Substitutions in a nanobody designed against papillomavirus E6

An arginine projects from a helix of the target, papillomavirus protein E6, placing a positive charge beside a nonpolar patch of leucine, isoleucine and proline side chains. All structures and effects on binding described here are computed, not measured.

Target sequence: MARPSSVQGLCAATGAAFADLLLPCSFCLRFLTSVEKSLFDAYPLQLQWKQGCAFGCCQSCIRKCALVERACYFQRKVTDSEVAGLLERVREACVRCGYCMRALGPPDKIQCCLERDLDLIRGKVRGRCGLCRLSVEG

Starting nanobody (VHH): EVQLVESGGGLVQPGGSLTLSCAASGFTVSTAFTAWYRQAPGKKRELVAYILRDGDTDYMKSVKGRFTISRDNAKNSVYLQMNSLRAEDTAVYYCAALLKYDTPLYWGQGTLVTVSS

Modelled complex:
């Protein structure tokens, strides 16, 4: 029997109401707010299980993790050949924002491809979502 | 010579509709990735909608369900049908094309859309 990977799945498995579920961040141990629980599933992120306990990641810590990953594990810009591959399979490709880790929808993926705003970081292709694009000067 | 020429912009009231046209020359639109971008005053240019070589389309979230991108291969043109326009849709709209993956985007000159009472 697989352990739940989402907050909604954990609620279903335990019978807890979404608002009542206490989910600690795996990094800072603070409980996620209701908004953070919703965002966790919307990104989506996957629960970590340690000694039978479920952990999520708060918004502050996920952004710090993205910053550290970029600073420490940047490899190179994505090549034109890799852009071509992404454009052919845009709906199927899994690309996360390298600043907030949210999975990119197809328009954000296309925009990153057309503008070459894609990096290989820790073996993964990272782009930039619309909100982070607005926050960071292009 | 590759050229993209936008037309159809203008002044429209909230809730109104406009159709933008992008006439392409120097390449065949069915062989390119084409897109509409927009740039509002003081903001970065942003992707609005795209159409892939195979005809697949998608839209930025704020326009999905209101805007429709389409392509007419016989006229070698790309269109953006904009319905239920809002004040926040006010921007210069640009047609863009990527012909080959190792070349830069080609841009049109833009057409102004103003949504105001």
């Amino acid at each position: 029997m697989a352990r739940p990977s989402s907050v909604q799945g954990l609620c279903a498995a335990t019978g807890a109401a979404f608002a009542d579920l206490l989910l600690p961040c795996s990094f800072c141990l603070r409980f996620l707010t209701s908004v953070e629980k919703s965002l966790f599933d919307a990104y989506p992120l996957q629960l970590q299980w340690k000694q039978g306990c479920a952990f999520g990641c708060c918004q502050s810590c996920i952004r710090k993790c993205a910053l550290v990953e970029r600073a420490c594990y940047f490899q190179r810009k994505v090549t034109d050949s890799e852009v071509a591959g992404l454009l052919e399979r845009v709906r199927e490709a899994c690309v996360r924002c390298g600043y907030c880790m949210r999975a990119l929808g197809p328009p954000d993926k296309i925009q990153c491809c057309l503008e070459r705003d894609l990096d290989l970081i820790r073996g993964k292709v990272r782009g930039r979502c619309g909100l982070c694009r607005l926050s960071v000067e292009g | 010579e590759v050229q993209l020429v936008e037309s159809g912009g203008g002044l429209v009231q909230p809730g109104g509709s406009l159709t933008l046209s992008c006439a392409a020359s120097g390449f065949t639109v069915s062989t390119a990735f084409t897109a509409w971008y927009r740039q509002a005053p003081g903001k970065k240019r942003e992707l609005v909608a795209y159409i892939l070589r195979d005809g697949d389309t998608d839209y930025m979230k704020s326009v999905k369900g209101r805007f429709t991108i389409s392509r007419d291969n016989a006229k070698n043109s790309v269109y953006l049908q904009m319905n239920s326009l809002r004040a926040e849709d006010t921007a210069v709209y640009y047609c863009a094309a990527l012909l080959k993956y190792d070349t830069p985007l080609y841009w049109g000159q833009g057409t102004l859309v103003t949504v105001s009472s």

Numbering is sequential along each chain, and residues belong to the nanobody unless marked E6. Initially, D56 and D58 in CDR2 form salt bridges with that arginine, E6 R91. L47 and Y50 cover E6 I110, while Y37, L98 and L105 surround E6 L114. The starting design is the first lead.

1. D58E+L98W+Y101S has far lower predicted affinity than the starting design. In that design, D58 pairs with E6 R91, L98 rests on E6 L114, and Y101 lies against E6 A84 and L87. The candidate cannot be placed reliably, so its contacts are unknown. Tryptophan may crowd the interface, and serine lacks the ring's packing surface.

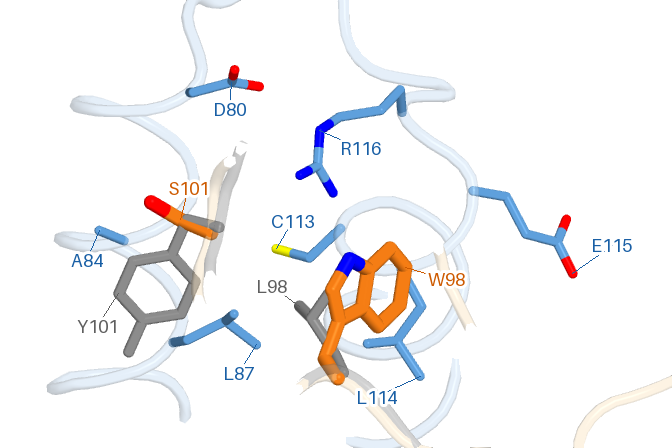
Y101S and L98W are overlaid on the earlier pose near E6 A84, L87 and L114, with old side chains gray, new ones orange and target residues blue. Only one of the repeated predictions is pictured each time, with dashes for its possible hydrogen bonds; the description keeps to bonds found in a majority of the models.

2. L52F+Y59W+D102Y ranks far worse than the starting design. The original residues make only glancing contacts: L52 with E6 L87, V90 and I110, Y59 with E6 P107, and D102 with E6 D80 and R116. Larger aromatic groups might fill such gaps, but no dependable pose emerges, perhaps because at least one lacks room.

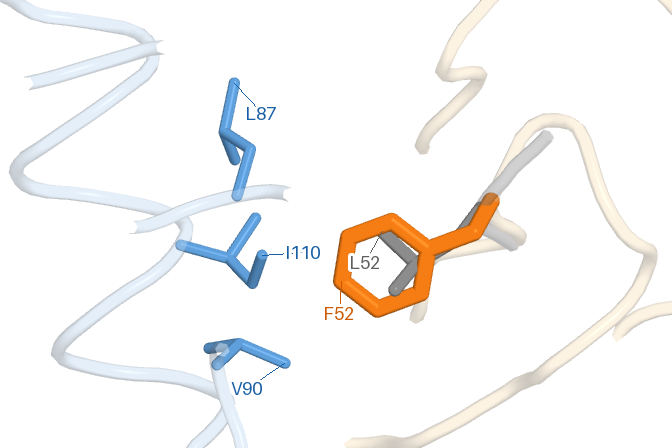
L52F is superimposed on the earlier pose beside E6 L87, V90 and I110.

3. With T57D+D58V+D102Y, predicted affinity decreases sharply. In the current lead, E6 R91 meets both the T57 backbone and the D58 carboxylate, while D102 grazes E6 D80 and R116. Valine cannot form a salt bridge, and an acid moved to position 57 may not compensate, although the new pose is too uncertain to tell.

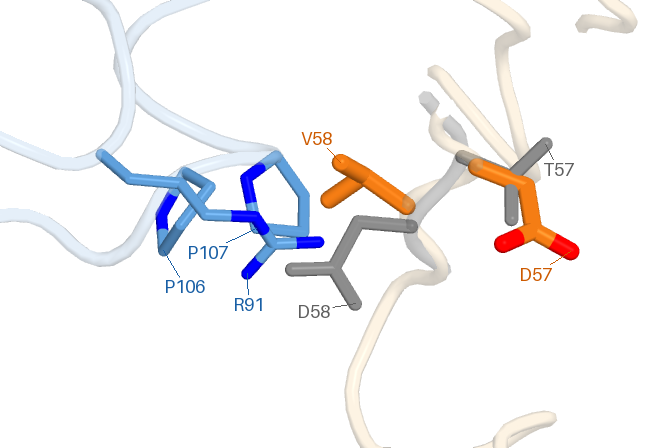
D58V and T57D are laid over the earlier pose near E6 R91, P106 and P107.

4. T34M is expected to be a stronger binder, and becomes the current lead. Neither threonine nor methionine at this CDR1 position keeps a contact with the target. Elsewhere, Y37 gains packing against E6 Q111, and L47 gains a backbone hydrogen bond with the same glutamine. Methionine may act indirectly, by adjusting the nanobody's internal packing.

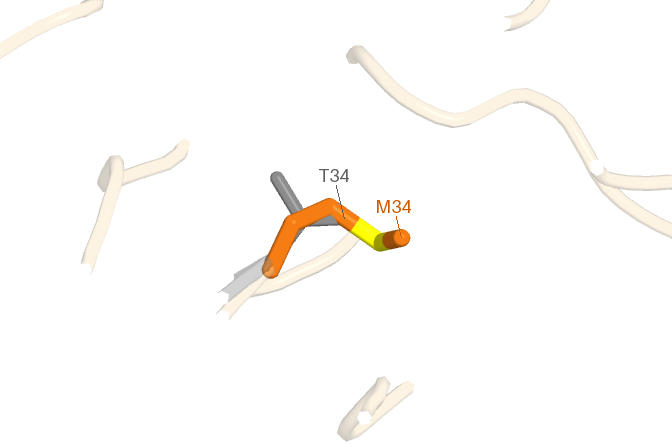
T34M is shown with no target residue near enough to draw.

5. Adding L105P to the T34M lead gives a much lower predicted affinity. The CDR3 leucine sits against E6 L114, whereas the proline variant has no well-defined pose. Proline has a shorter reach and restricts the backbone, and either property could unsettle the loop in this sequence context.

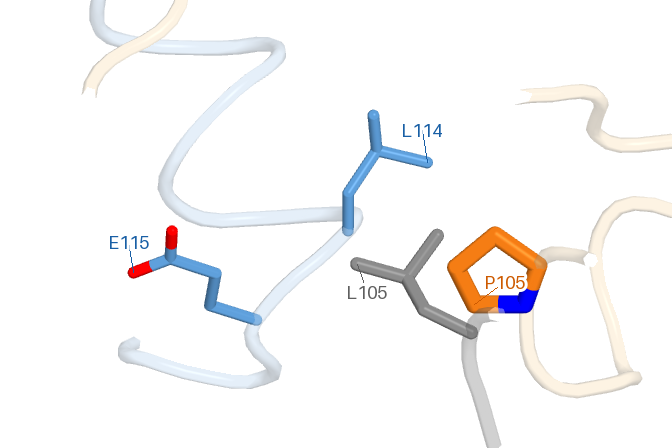
L105P appears beside E6 L114 and E115.

6. For F33L+D56E+L105P, predicted affinity increases greatly, and this candidate, which retains T34M, becomes the current lead. In CDR1, F33 lay against E6 L87, whereas L33 meets E6 L114. The longer E56 keeps the salt bridge to E6 R91 and also packs along it, while P105 only brushes E6 L114. In addition, D54 now pairs with E6 R91, Y101 reaches E6 E88, and D102 meets E6 D80. The contacts gained in candidate 4 disappear, as does that between Y50 and E6 P106. Comparison with candidate 5 shows that F33L+D56E makes the difference when proline is present, possibly by letting the nanobody settle differently, but does not separate the two.

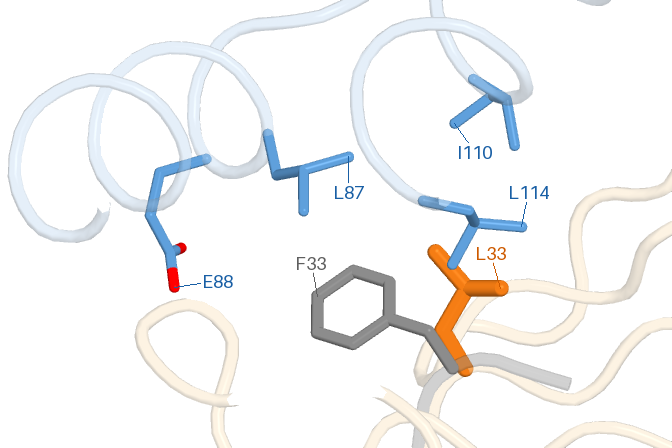
F33L is shown among E6 L87, E88, I110 and L114.

7. L98Y+D102K+T103D is expected to be a much weaker binder than the current lead. There, L98 contacts E6 L114, D102 lies against E6 D80, and T103 has a backbone hydrogen bond with E6 R116. Both new charges look complementary to these neighbours, yet no reliable complex results. Tyrosine's bulk or an altered CDR3 shape could outweigh any attraction.

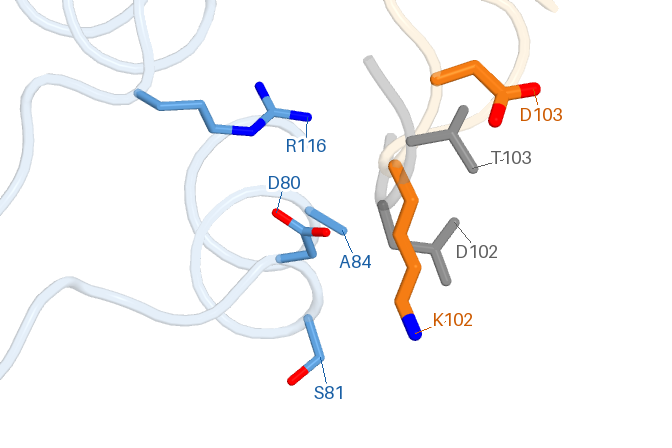
D102K and T103D are drawn with E6 D80, S81, A84 and R116.

8. Y50F+D58S+Y101N ranks far worse. In the current lead, Y50 covers E6 P107 and I110, D58 now simply rests on E6 P107, and Y101 spans E6 A84, L87 and E88. The candidate's placement is unresolved. Asparagine probably cannot cover that helix as a ring does, though the CDR2 substitutions may also contribute.

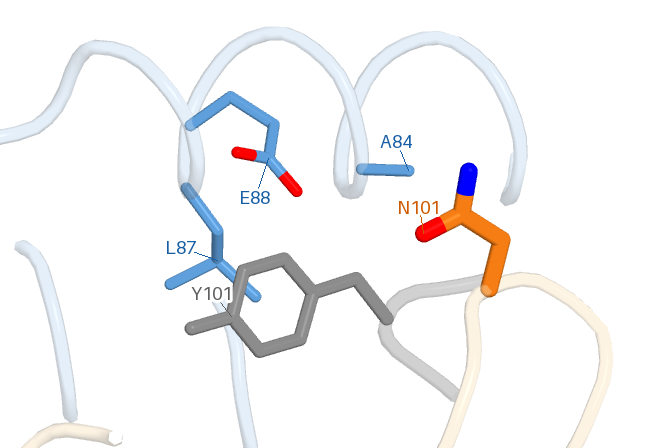
Y101N is overlaid on the earlier pose against E6 A84, L87 and E88.

9. With Y101F alone, predicted affinity is far lower. Phenylalanine keeps the ring that lies on E6 A84, L87 and E88, yet yields no trustworthy pose. This implicates the hydroxyl, but the contacts do not explain why, since the hydrogen bond between Y101 and E6 R116 is a backbone one.

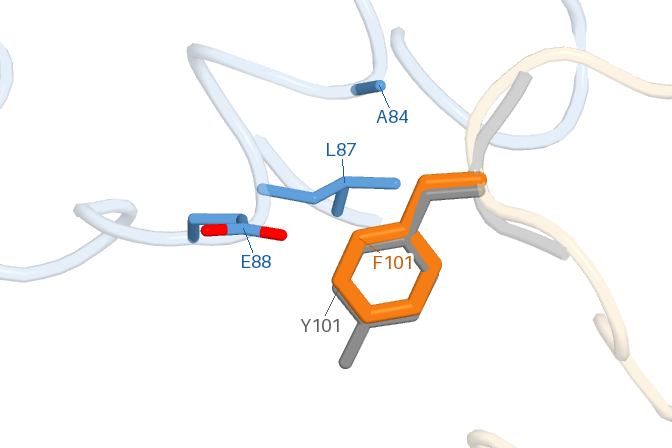
Y101F appears next to E6 A84, L87 and E88.

10. D54W+Y101Q+D102K brings a large decrease in predicted affinity. It removes an acid paired with E6 R91, replaces the ring over E6 L87, and reverses the charge beside E6 D80. New contacts cannot be assigned. Losing either the salt bridge or the tyrosine is a plausible cause.

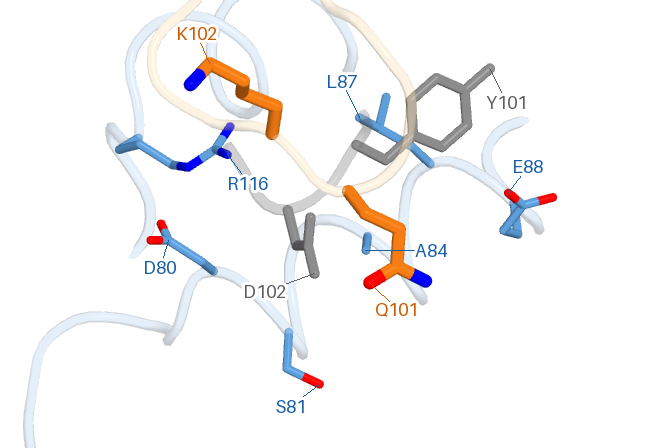
Y101Q and D102K are superimposed on the earlier pose near E6 D80, A84, L87, E88 and R116.

11. Y50L+L98V+Y101E is expected to bind much more weakly. The side chains covering E6 P107, I110 and L114 shrink, and an acid replaces the tyrosine next to E6 E88. Poorer packing and charge repulsion are both possible, but there is no credible pose to confirm either.

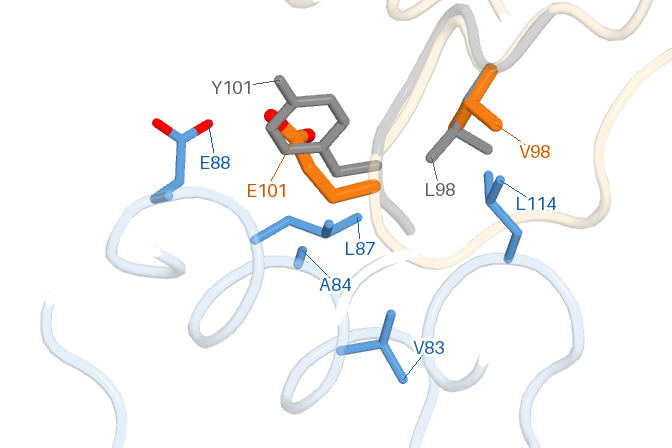
Y101E and L98V are laid over the earlier pose with E6 V83, A84, L87, E88 and L114.

12. D58E on its own ranks far worse than the current lead. Glutamate rests on E6 P107 just as aspartate does and carries the same charge, so the contacts leave the result unexplained. The extra methylene may be hard to accommodate at this point in CDR2.

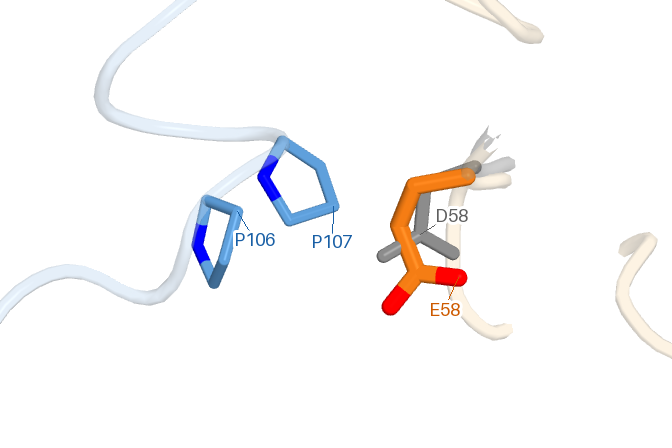
D58E is shown beside E6 P106 and P107.

13. After L33F+E56D+T103S, predicted affinity is much lower. In the current lead, these positions engage E6 L114, R91 and R116, respectively, but the candidate has no reliable placement. It restores F33 and D56 while keeping P105, so it resembles candidate 5 and may share its difficulty, although T103S could also matter.

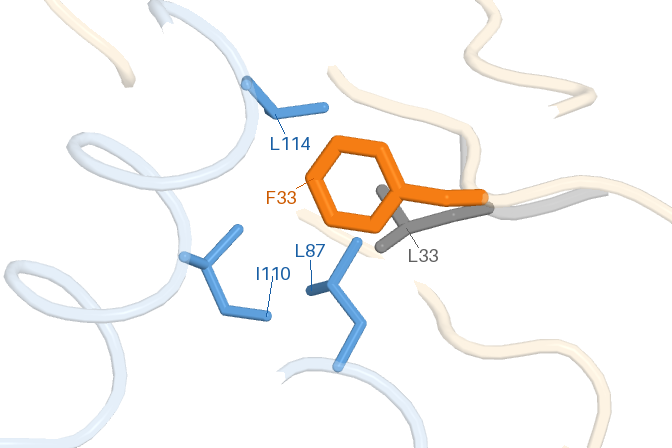
L33F is overlaid on the earlier pose near E6 L87, I110 and L114.

14. A35F+Y50L+E56D decreases predicted affinity substantially. F35 presses against E6 L114, which alanine only grazed, L50 still covers E6 P107 and I110, and D56 still pairs with E6 R91. However, L33 shifts from E6 L114 to E6 I110, and Y37 loses its packing and hydrogen bond with E6 E115. The new ring may displace its neighbours, at a cost that new backbone hydrogen bonds from R45 and L47 to E6 Q111 do not repay.

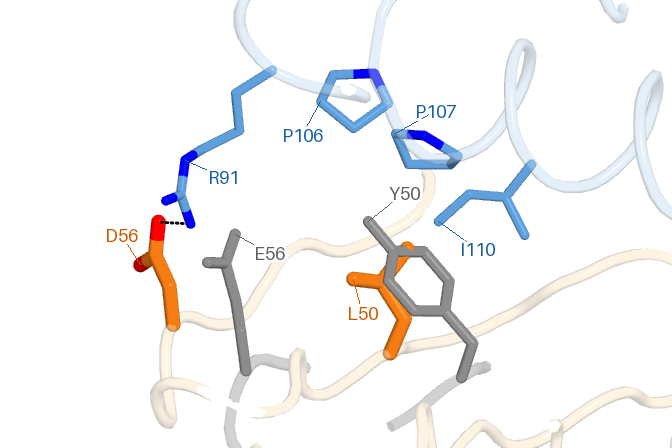
Y50L and E56D are drawn with E6 R91, P106, P107 and I110.

15. R53H+D58M+D102K ranks far worse. In the current lead, R53 forms a salt bridge with E6 E88, D58 meets E6 P107, and D102 meets E6 D80. Histidine, shorter and mostly neutral, is unlikely to preserve that bridge, but the pose is uncertain and the three effects cannot be separated.

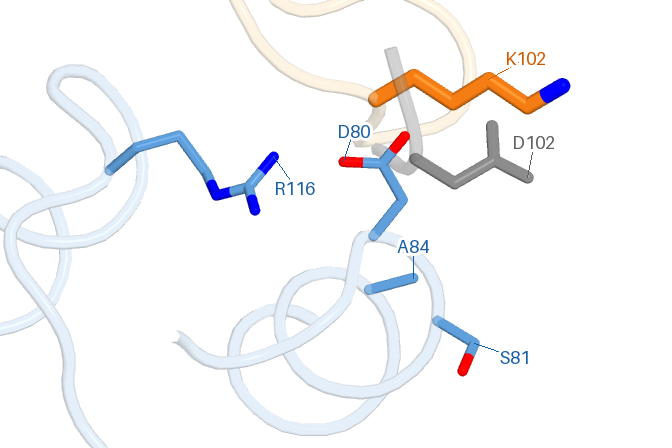
D102K appears near E6 D80, S81, A84 and R116.

16. L33V+Y50W+T103Q is expected to be a far weaker binder. No convincing pose shows what replaces the old contacts. Valine may fall short of E6 L114, tryptophan may be too large over E6 P107 and I110, and glutamine could disturb the backbone hydrogen bond with E6 R116.

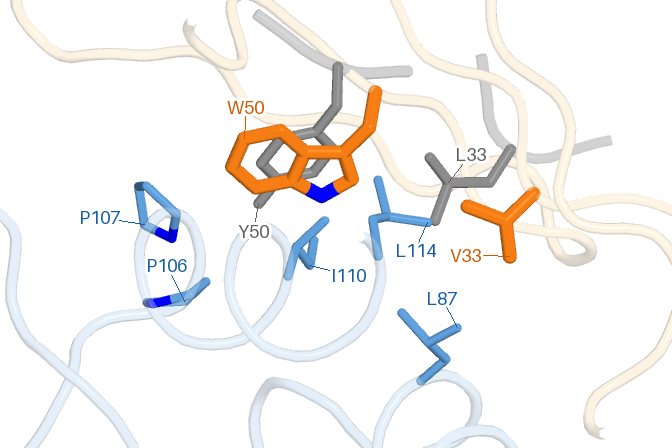
Y50W and L33V are shown with E6 L87, P106, P107, I110 and L114.

The best design overall is candidate 6, which carries F33L+T34M+D56E+L105P. Its predicted affinity is far higher than that of the starting design, and its interface is modelled with moderate confidence.

Final sequence: EVQLVESGGGLVQPGGSLTLSCAASGFTVSTALMAWYRQAPGKKRELVAYILRDGETDYMKSVKGRFTISRDNAKNSVYLQMNSLRAEDTAVYYCAALLKYDTPPYWGQGTLVTVSS

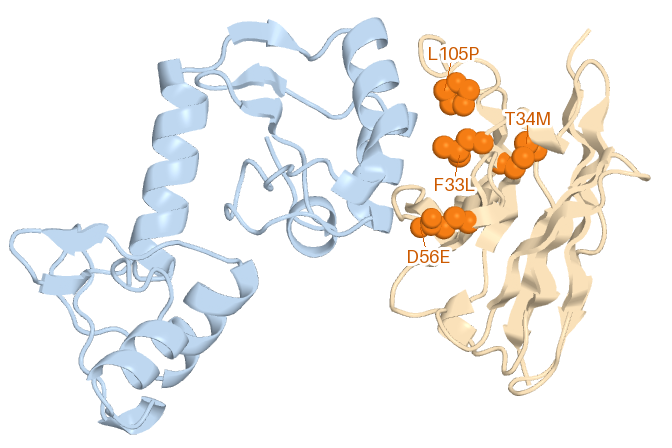
The final complex shows E6 in pale blue and the nanobody in pale orange, with side chains that differ from the start as orange spheres.

Against this target, the predictions favor a nonpolar centre bordered by matched charges. L33, Y37 and L98 enclose E6 L114, with Y37 also hydrogen bonding to E6 E115, while L47 and Y50 cover E6 P107 and I110. The acids D54 and E56 engage E6 R91, and R53 pairs with E6 E88. In CDR3, Y101 lies across E6 A84, L87 and E88, and both it and T103 make backbone hydrogen bonds with E6 R116. K44 remains near the like-charged E6 R128, an untested liability.

Single substitutions favor methionine over threonine at position 34, aspartate over glutamate at 58, and tyrosine over phenylalanine at 101. Proline at 105 is disfavored alone but accommodated alongside L33 and E56. Less firmly, because they occur only in combinations, the predictions argue against aromatic bulk at 35 or 98, lysine or tyrosine at 102, and removing the CDR2 charges that face E6 E88 and R91.